User: The target is an SCP domain-containing protein from cartilaginous fish, possibly a single domain of it: MAVLKSLQTKLTESSTKAHNSYRKIHQAPPLTYNKEITKECQEWANYLAPAGKMEHSTTKNGENIWYKWATDLGEVFGKEAVDAWYNEIKDYNFNEPGFKSETGHFTQLVWKSTTEMGIAYAVHENVAIAVAQYSPAGNITNPSFFEENVLPPATSNTGLIAYW

The starting nanobody is: QVQLQESGGGLVQAGGSLRLSCAASGTTDKSYYDGWYRQAPGKQREWVAGILYEGPARYADFVKGRFTISRDNAKNTVFLQMNSLKPEDTAVYYCNRQNLKSDPSTDPWGKGTQVTVSS

Structure prediction before any mutation:
Amino acid sequence: MAVLKSLQTKLTESSTKAHNSYRKIHQAPPLTYNKEITKECQEWANYLAPAGKMEHSTTKNGENIWYKWATDLGEVFGKEAVDAWYNEIKDYNFNEPGFKSETGHFTQLVWKSTTEMGIAYAVHENVAIAVAQYSPAGNITNPSFFEENVLPPATSNTGLIAYW
Amino acid sequence: QVQLQESGGGLVQAGGSLRLSCAASGTTDKSYYDGWYRQAPGKQREWVAGILYEGPARYADFVKGRFTISRDNAKNTVFLQMNSLKPEDTAVYYCNRQNLKSDPSTDPWGKGTQVTVSS
């Protein structure tokens, strides 16, 4: 119990830090951690893990979900889920901005107008679940929204994206 | 499946006001973006305004200041208050509900409501 709490705190802190490192590359302001949003994330993660399902909640927030096979939270690294969401950038075309299911986690992660986040983890048997939520929600497809909110990497970082 | 129904259109003199409503049914999801669009004869449909479940609202440049989008979540209804109407605002007005977690090609549209502004 105490070890699990310590691991949850470490996962949350590293996950938040990883979000803000990636957002900086895309000239998006850092997200502020929100405990109430994290409570929603935890409730949903606690539902998904034993249910064996990968489905979105009815939250008003933006939502990213990740899973991994694990025997306990000690096998999960906080940056791991965030890296998986960010790596969708390899499929995102900045010359044709918009939503696709293959890139929707990436675009929400770097969504410039989003200001707050929460993230939580759950493990049941061999399934680890991460749920992140974002307020205000991103991935709005109205004209100009993706161009304004999903900026390409800063010029000095363009080589790093191609390298990844 | 979500269904959308617009109402409140009509004929109004330039400088007048109308309030459009969009009633939605069939969902408990809250991660959506409700928008108003319009289409004049011979023109492409254009975005007018949009709002998240609890805000914020955004407006196209051409209508900012004259129109206000709002919502009543208890009634699952979105409104467009249109003031200082001009003949150029004559169009069929549509609402659309965008699911923020899925492909927009499946997002529902209303049937539209005609707004006619006479000079």

Where do they meet?

Expert: The site spans the target's His56 to Glu63, Phe99, the loop from Pro136 to Pro143, and Phe145 in a helix. Numbering runs sequentially along each chain, not by an antibody scheme. All structures and effects here come from computer prediction, not measurement.

User: What do the nanobody substitutions E54Y and P104V do in the first round?

Expert: They are computed to be unfavorable, so the start remains the parent sequence, the best design so far. Tyr54 in CDR2 lies against target Lys60, as Glu54 does. In CDR3, Pro104 rests on target Phe99 and Thr141, whereas valine only grazes His56 and Phe99. CDR2 also loses its contact with target Pro136.

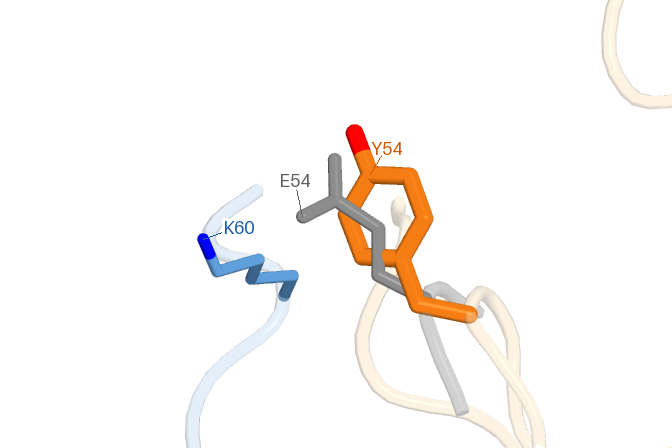
E54Y beside target Lys60, with the old side chain gray, the new one orange and target residues blue. Throughout, dashed lines are the polar contacts of just the one model drawn; the description keeps to bonds found in a majority of the models.

User: What about Y33F with S105D?

Expert: This pair is predicted to be harmless but no help, and is not kept. Phe33 in CDR1 retains tyrosine's contacts with target Ile140 and Asn142, though not Phe145. Position 105 makes no lasting contact either way.

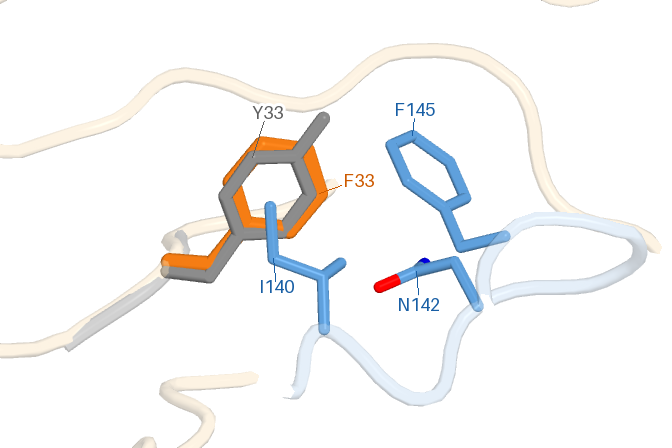
Y33F with target Ile140, Asn142 and Phe145.

User: And E54D with R58H?

Expert: These are computed to be strongly favorable, and both enter the parent sequence. Glu54 merely touches target Lys60, while the shorter Asp54 forms a salt bridge with it. His58 in CDR2 stays against target Phe145 but gives up arginine's salt bridge to Glu148. Better placement of the charge at 54 may explain the gain, though neither substitution is tested alone.

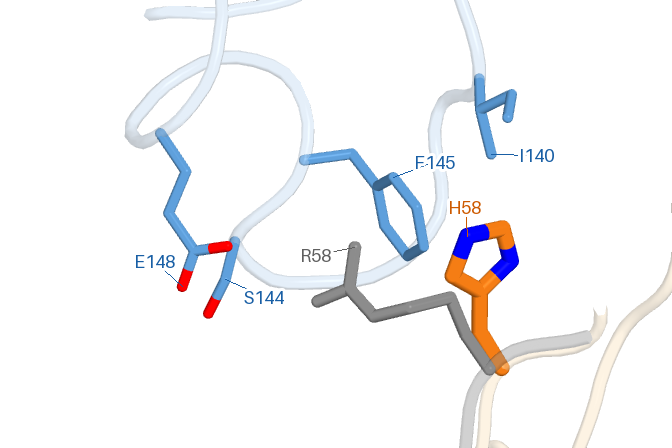
R58H near target Phe145 and Glu148.

User: How do L52Y and L100Y fare?

Expert: They are predicted to be helpful, and both are carried forward. Tyr52 keeps leucine's contacts with target Pro136 and Ile140 and adds a hydrogen bond to the Ala137 backbone. Where Leu100 touches only target Ile140, Tyr100 also reaches Ala137 and Lys60, hydrogen bonding to the latter's backbone. Tyrosine seems to suit these loops by offering both a broad ring and a hydroxyl for exposed backbone.

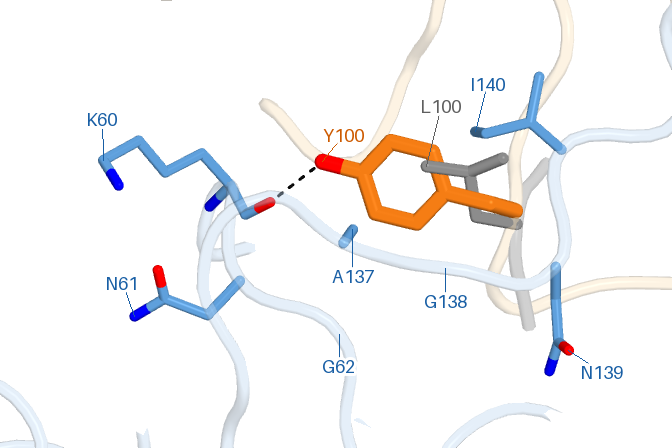
L100Y among target Lys60, Ala137 and Ile140.

User: What happens with Q98S and K101Y?

Expert: The result is computed to be unfavorable, and the parent sequence stands. Gln98 in CDR3 lies on target Ile140 and Thr141 and hydrogen bonds to Thr141 and Asn142; the shorter serine keeps only a bond to Thr141. Lys101 hydrogen bonds to target Ser57, Thr59 and Asn61, and of these tyrosine retains only Asn61. Both polar networks thin out, which probably accounts for the decline.

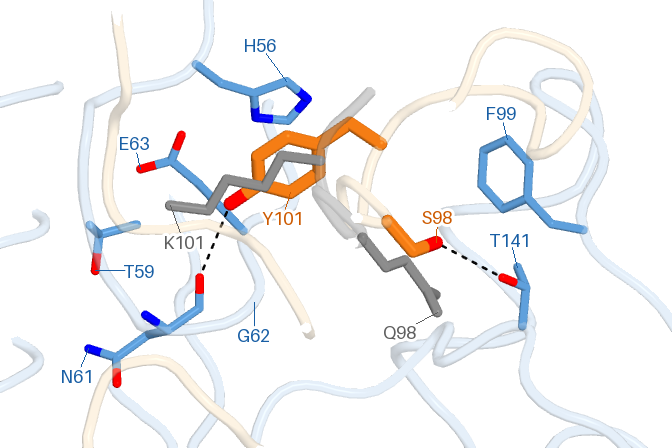
K101Y and Q98S with target His56, Thr59, Asn61 and Thr141.

User: Do S102F and P104H change anything?

Expert: Their effect is computed to be neutral, so neither is adopted. Like serine, Phe102 only brushes target Phe99. His104 preserves proline's contacts with target Phe99 and Thr141 and adds a hydrogen bond to the Asn139 backbone, without a net benefit.

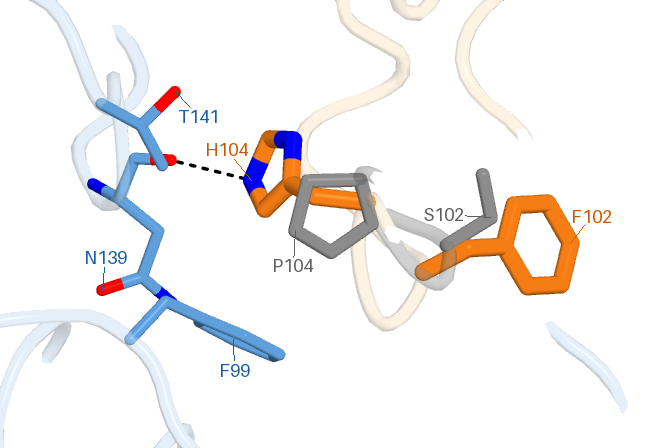
P104H and S102F near target Phe99, Asn139 and Thr141.

User: What does a round with H58L and Q98Y give?

Expert: It is predicted to be very harmful and is discarded. The variant has no reliable placement, so its contacts are unknown. In the parent sequence, His58 meets target Phe145 and Gln98 bonds to Thr141 and Asn142. A bulky ring may not fit glutamine's place, but Leu58 could also be responsible.

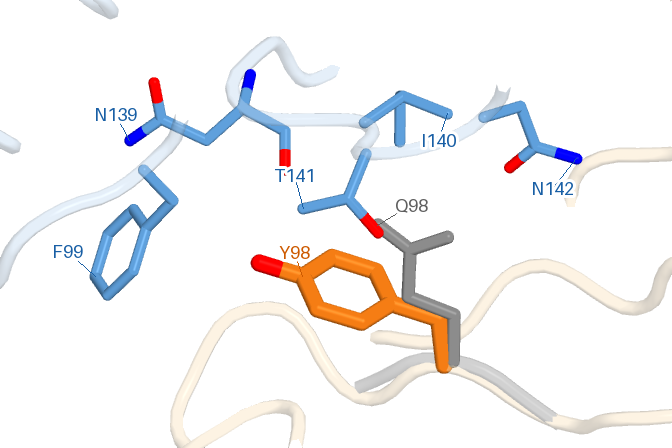
Q98Y, laid onto the earlier design's pose, by target Ile140, Thr141 and Asn142.

User: How about K30Q and Y33I?

Expert: They are computed to be unfavorable and are dropped. Gln30 reproduces lysine's backbone hydrogen bond to target Thr58 and its contacts with Thr59 and Lys60. Ile33 keeps target Ile140 but loses tyrosine's contact with Asn142, and the binder's Tyr52 slips off target Pro136. The missing ring at 33 is the likelier cause.

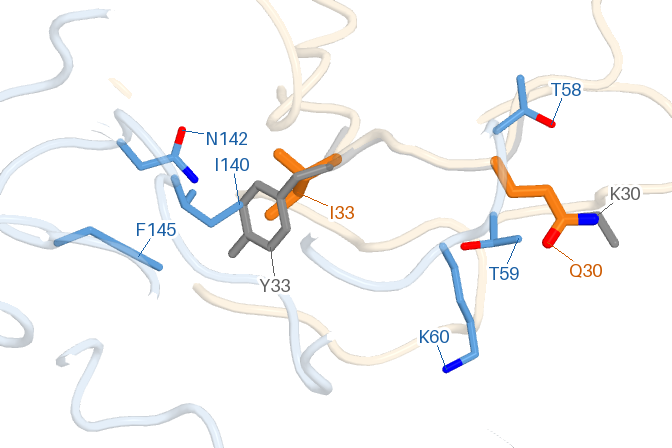
K30Q and Y33I with target Thr58, Lys60, Ile140 and Asn142.

User: And Y33R together with Y100W?

Expert: These are predicted to be severely harmful, leaving the parent sequence unchanged. No dependable complex emerges. Both original tyrosines lie on target Ile140, a nonpolar side chain that may suit arginine's charge poorly. Tryptophan also lacks the hydroxyl that may link Tyr100 to the target's Lys60 backbone.

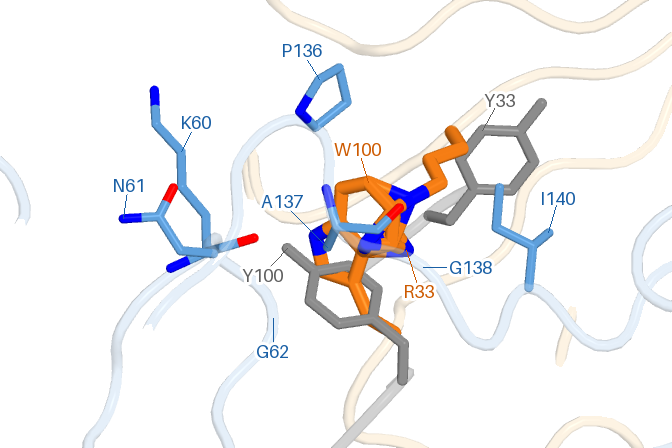
Y100W and Y33R near target Lys60, Ala137 and Ile140.

User: What is the effect of S31T and Y52N?

Expert: It is computed to be strongly unfavorable, so both are set aside. Ser31 hydrogen bonds to the target's Thr59 backbone, whereas the branched threonine only skims that loop. Asn52 hardly reaches target Pro136 and Ile140 and lacks tyrosine's bond to Ala137. The binder's Tyr100 loses target Ile140 too, so the hold on both loops appears to loosen.

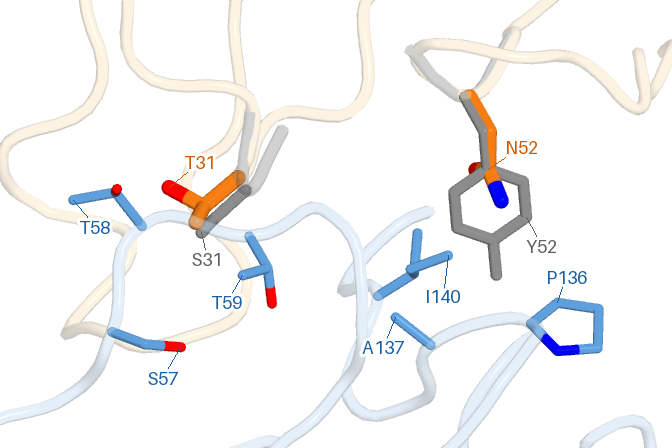
S31T and Y52N with target Thr59, Pro136, Ala137 and Ile140.

User: What if Y33R comes with Y52L?

Expert: That pairing is predicted to be very harmful and is not kept. The binding pose is uncertain, and the substitutions remove tyrosine rings that cover target Pro136, Ile140 and Asn142. Since Leu52 is compatible with a defined pose in the starting design, suspicion falls mainly on Arg33.

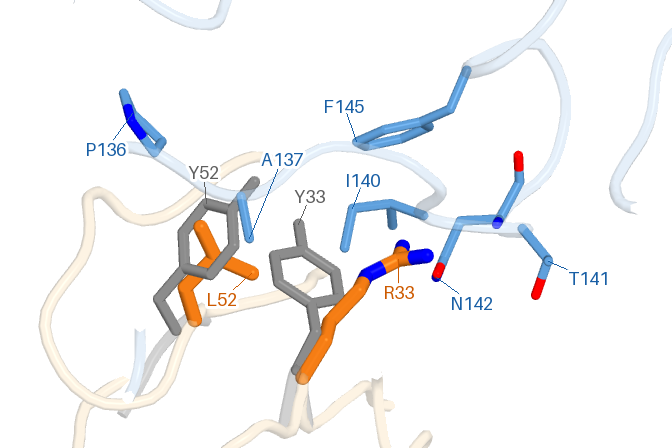
Y33R and Y52L, laid onto the earlier design's pose, by target Pro136, Ile140 and Asn142.

User: What follows from K30R and D54P?

Expert: The outcome is computed to be highly unfavorable, and the parent sequence stays. Arg30 keeps the backbone bond to target Thr58 and contact with Lys60, but loses Thr59. Pro54 still touches target Lys60 yet cannot form aspartate's salt bridge, and its rigid backbone may also strain CDR2.

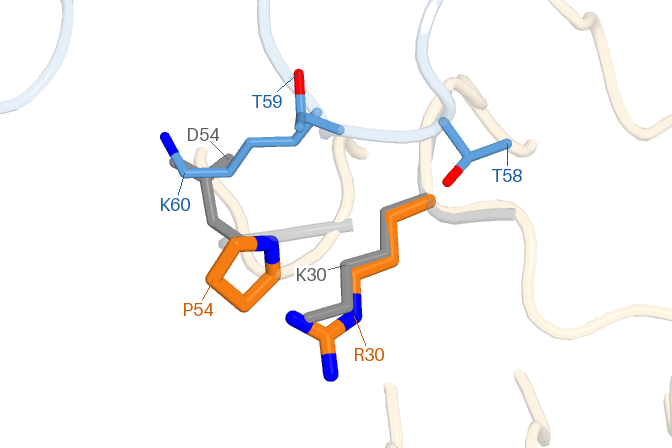
K30R and D54P beside target Thr58, Thr59 and Lys60.

User: How do D29F and Y100L compare?

Expert: They are predicted to be harmful and are left out. Asp29 in CDR1 rests on target Thr58, which phenylalanine scarcely meets. Leu100 retains only target Ile140, giving up Ala137 and Lys60, and the binder's Ser31 loses its bond to target Thr59. Leucine seems too short to span both loops.

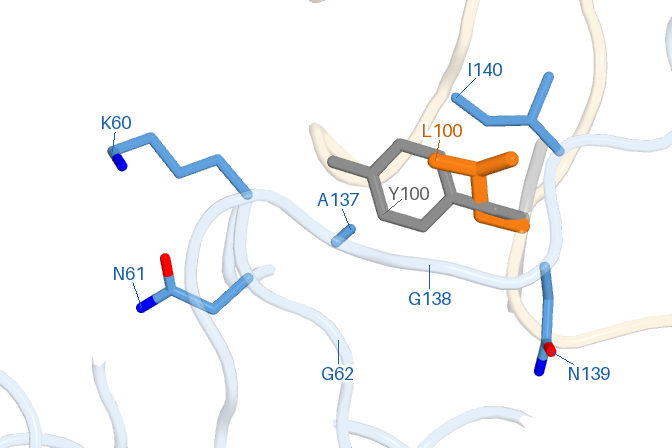
Y100L among target Lys60, Ala137 and Ile140.

User: And Y52L with D54E?

Expert: Restoring these starting residues is computed to be unfavorable, so Tyr52 and Asp54 stay. Leu52 still covers target Pro136 and Ile140 but has no hydroxyl for the Ala137 backbone. Glu54 touches target Lys60 without the salt bridge, suggesting that length matters as well as charge.

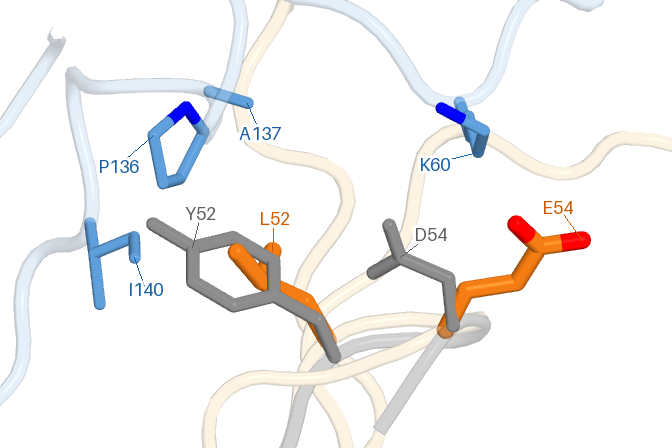
Y52L and D54E with target Lys60, Pro136, Ala137 and Ile140.

User: What do S31T and Y33S do together?

Expert: They are predicted to be very harmful, and neither is retained. The nanobody cannot be placed with any certainty. Serine is probably too small to replace Tyr33 against target Ile140 and Asn142, while Thr31 may again disturb the bond to target Thr59.

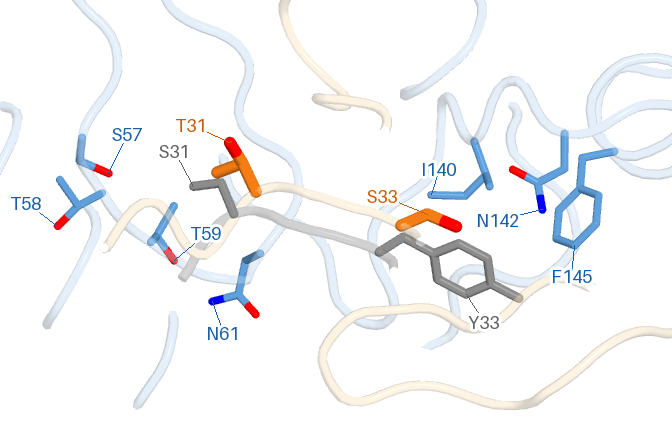
Y33S and S31T near target Thr59, Ile140 and Asn142.

User: What about Y33F with P56L?

Expert: This combination is computed to be favorable and joins the parent sequence. Phe33 keeps target Ile140 and Asn142 and now reaches Phe145. In CDR2, Pro56 has no stable contact, whereas Leu56 settles against target Pro136. Both add nonpolar contact. Y33F brings no gain alongside S105D, which hints at a role for leucine, but the backgrounds differ.

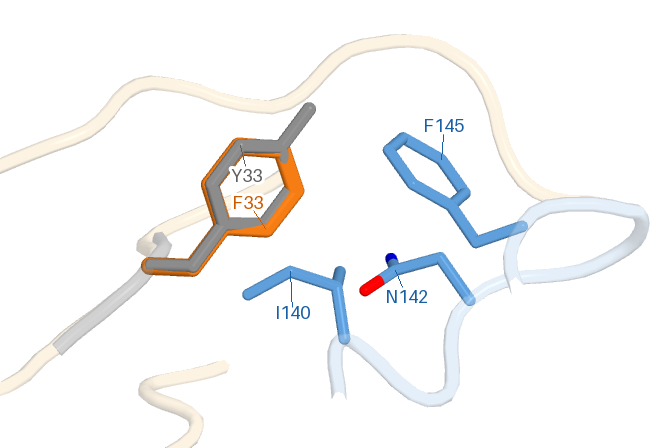
Y33F against target Ile140, Asn142 and Phe145.

User: How does a round with D29Y and Y100I turn out?

Expert: It is predicted to be harmful, so the parent sequence holds. Tyr29 rests on target Thr58, as aspartate does. Ile100 touches only target Ala137, losing Ile140 and Lys60, and the binder's Ser31 again loses its bond to target Thr59. As with leucine, an aliphatic side chain apparently cannot replace Tyr100, although position 29 changes in both cases.

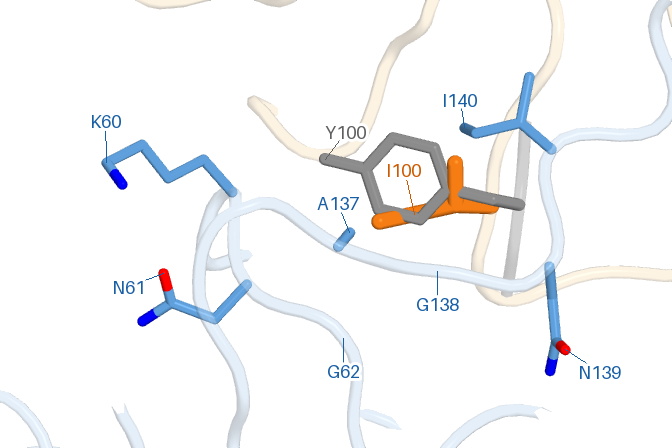
Y100I among target Lys60, Ala137 and Ile140.

User: Which design is best overall, and what does this target want?

Expert: The best carries Y33F, L52Y, E54D, P56L, R58H and L100Y. It is predicted to be far better than the start, with a confidently modelled interface: QVQLQESGGGLVQAGGSLRLSCAASGTTDKSYFDGWYRQAPGKQREWVAGIYYDGLAHYADFVKGRFTISRDNAKNTVFLQMNSLKPEDTAVYYCNRQNYKSDPSTDPWGKGTQVTVSS

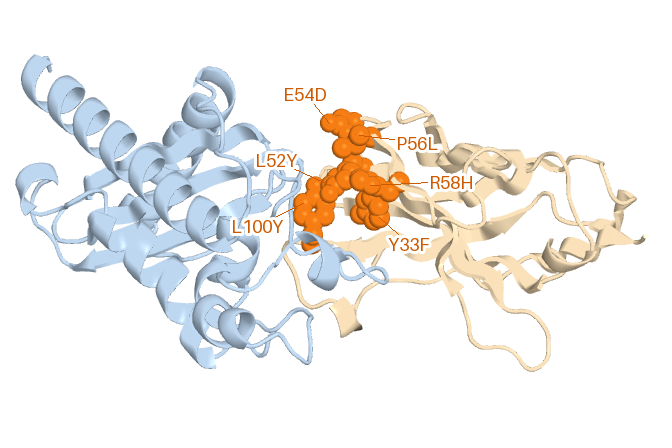
The final complex, with the target pale blue, the binder pale orange and side chains that differ from the start as orange spheres.

The predictions favor a binder that holds both main target loops. Along the target's Pro136 to Phe145, they favor an aromatic ring at binder position 33, tyrosine at 52, nonpolar leucine at 56, histidine at 58 and glutamine at 98 for hydrogen bonds. Framework Tyr37 and Trp47, never varied, also contact this stretch.

Along the target's His56 to Glu63, they favor small, polar Ser31, the short acid Asp54 for target Lys60, and Lys101 for hydrogen bonds to backbone and side chains. The binder's Tyr100 ties the loops together.

They disfavor arginine, serine or isoleucine at binder position 33, threonine at 31, replacing Tyr52, Asp54, Gln98, Tyr100 or Lys101, and aromatics at 29. Because substitutions come in pairs, these individual preferences remain inferences.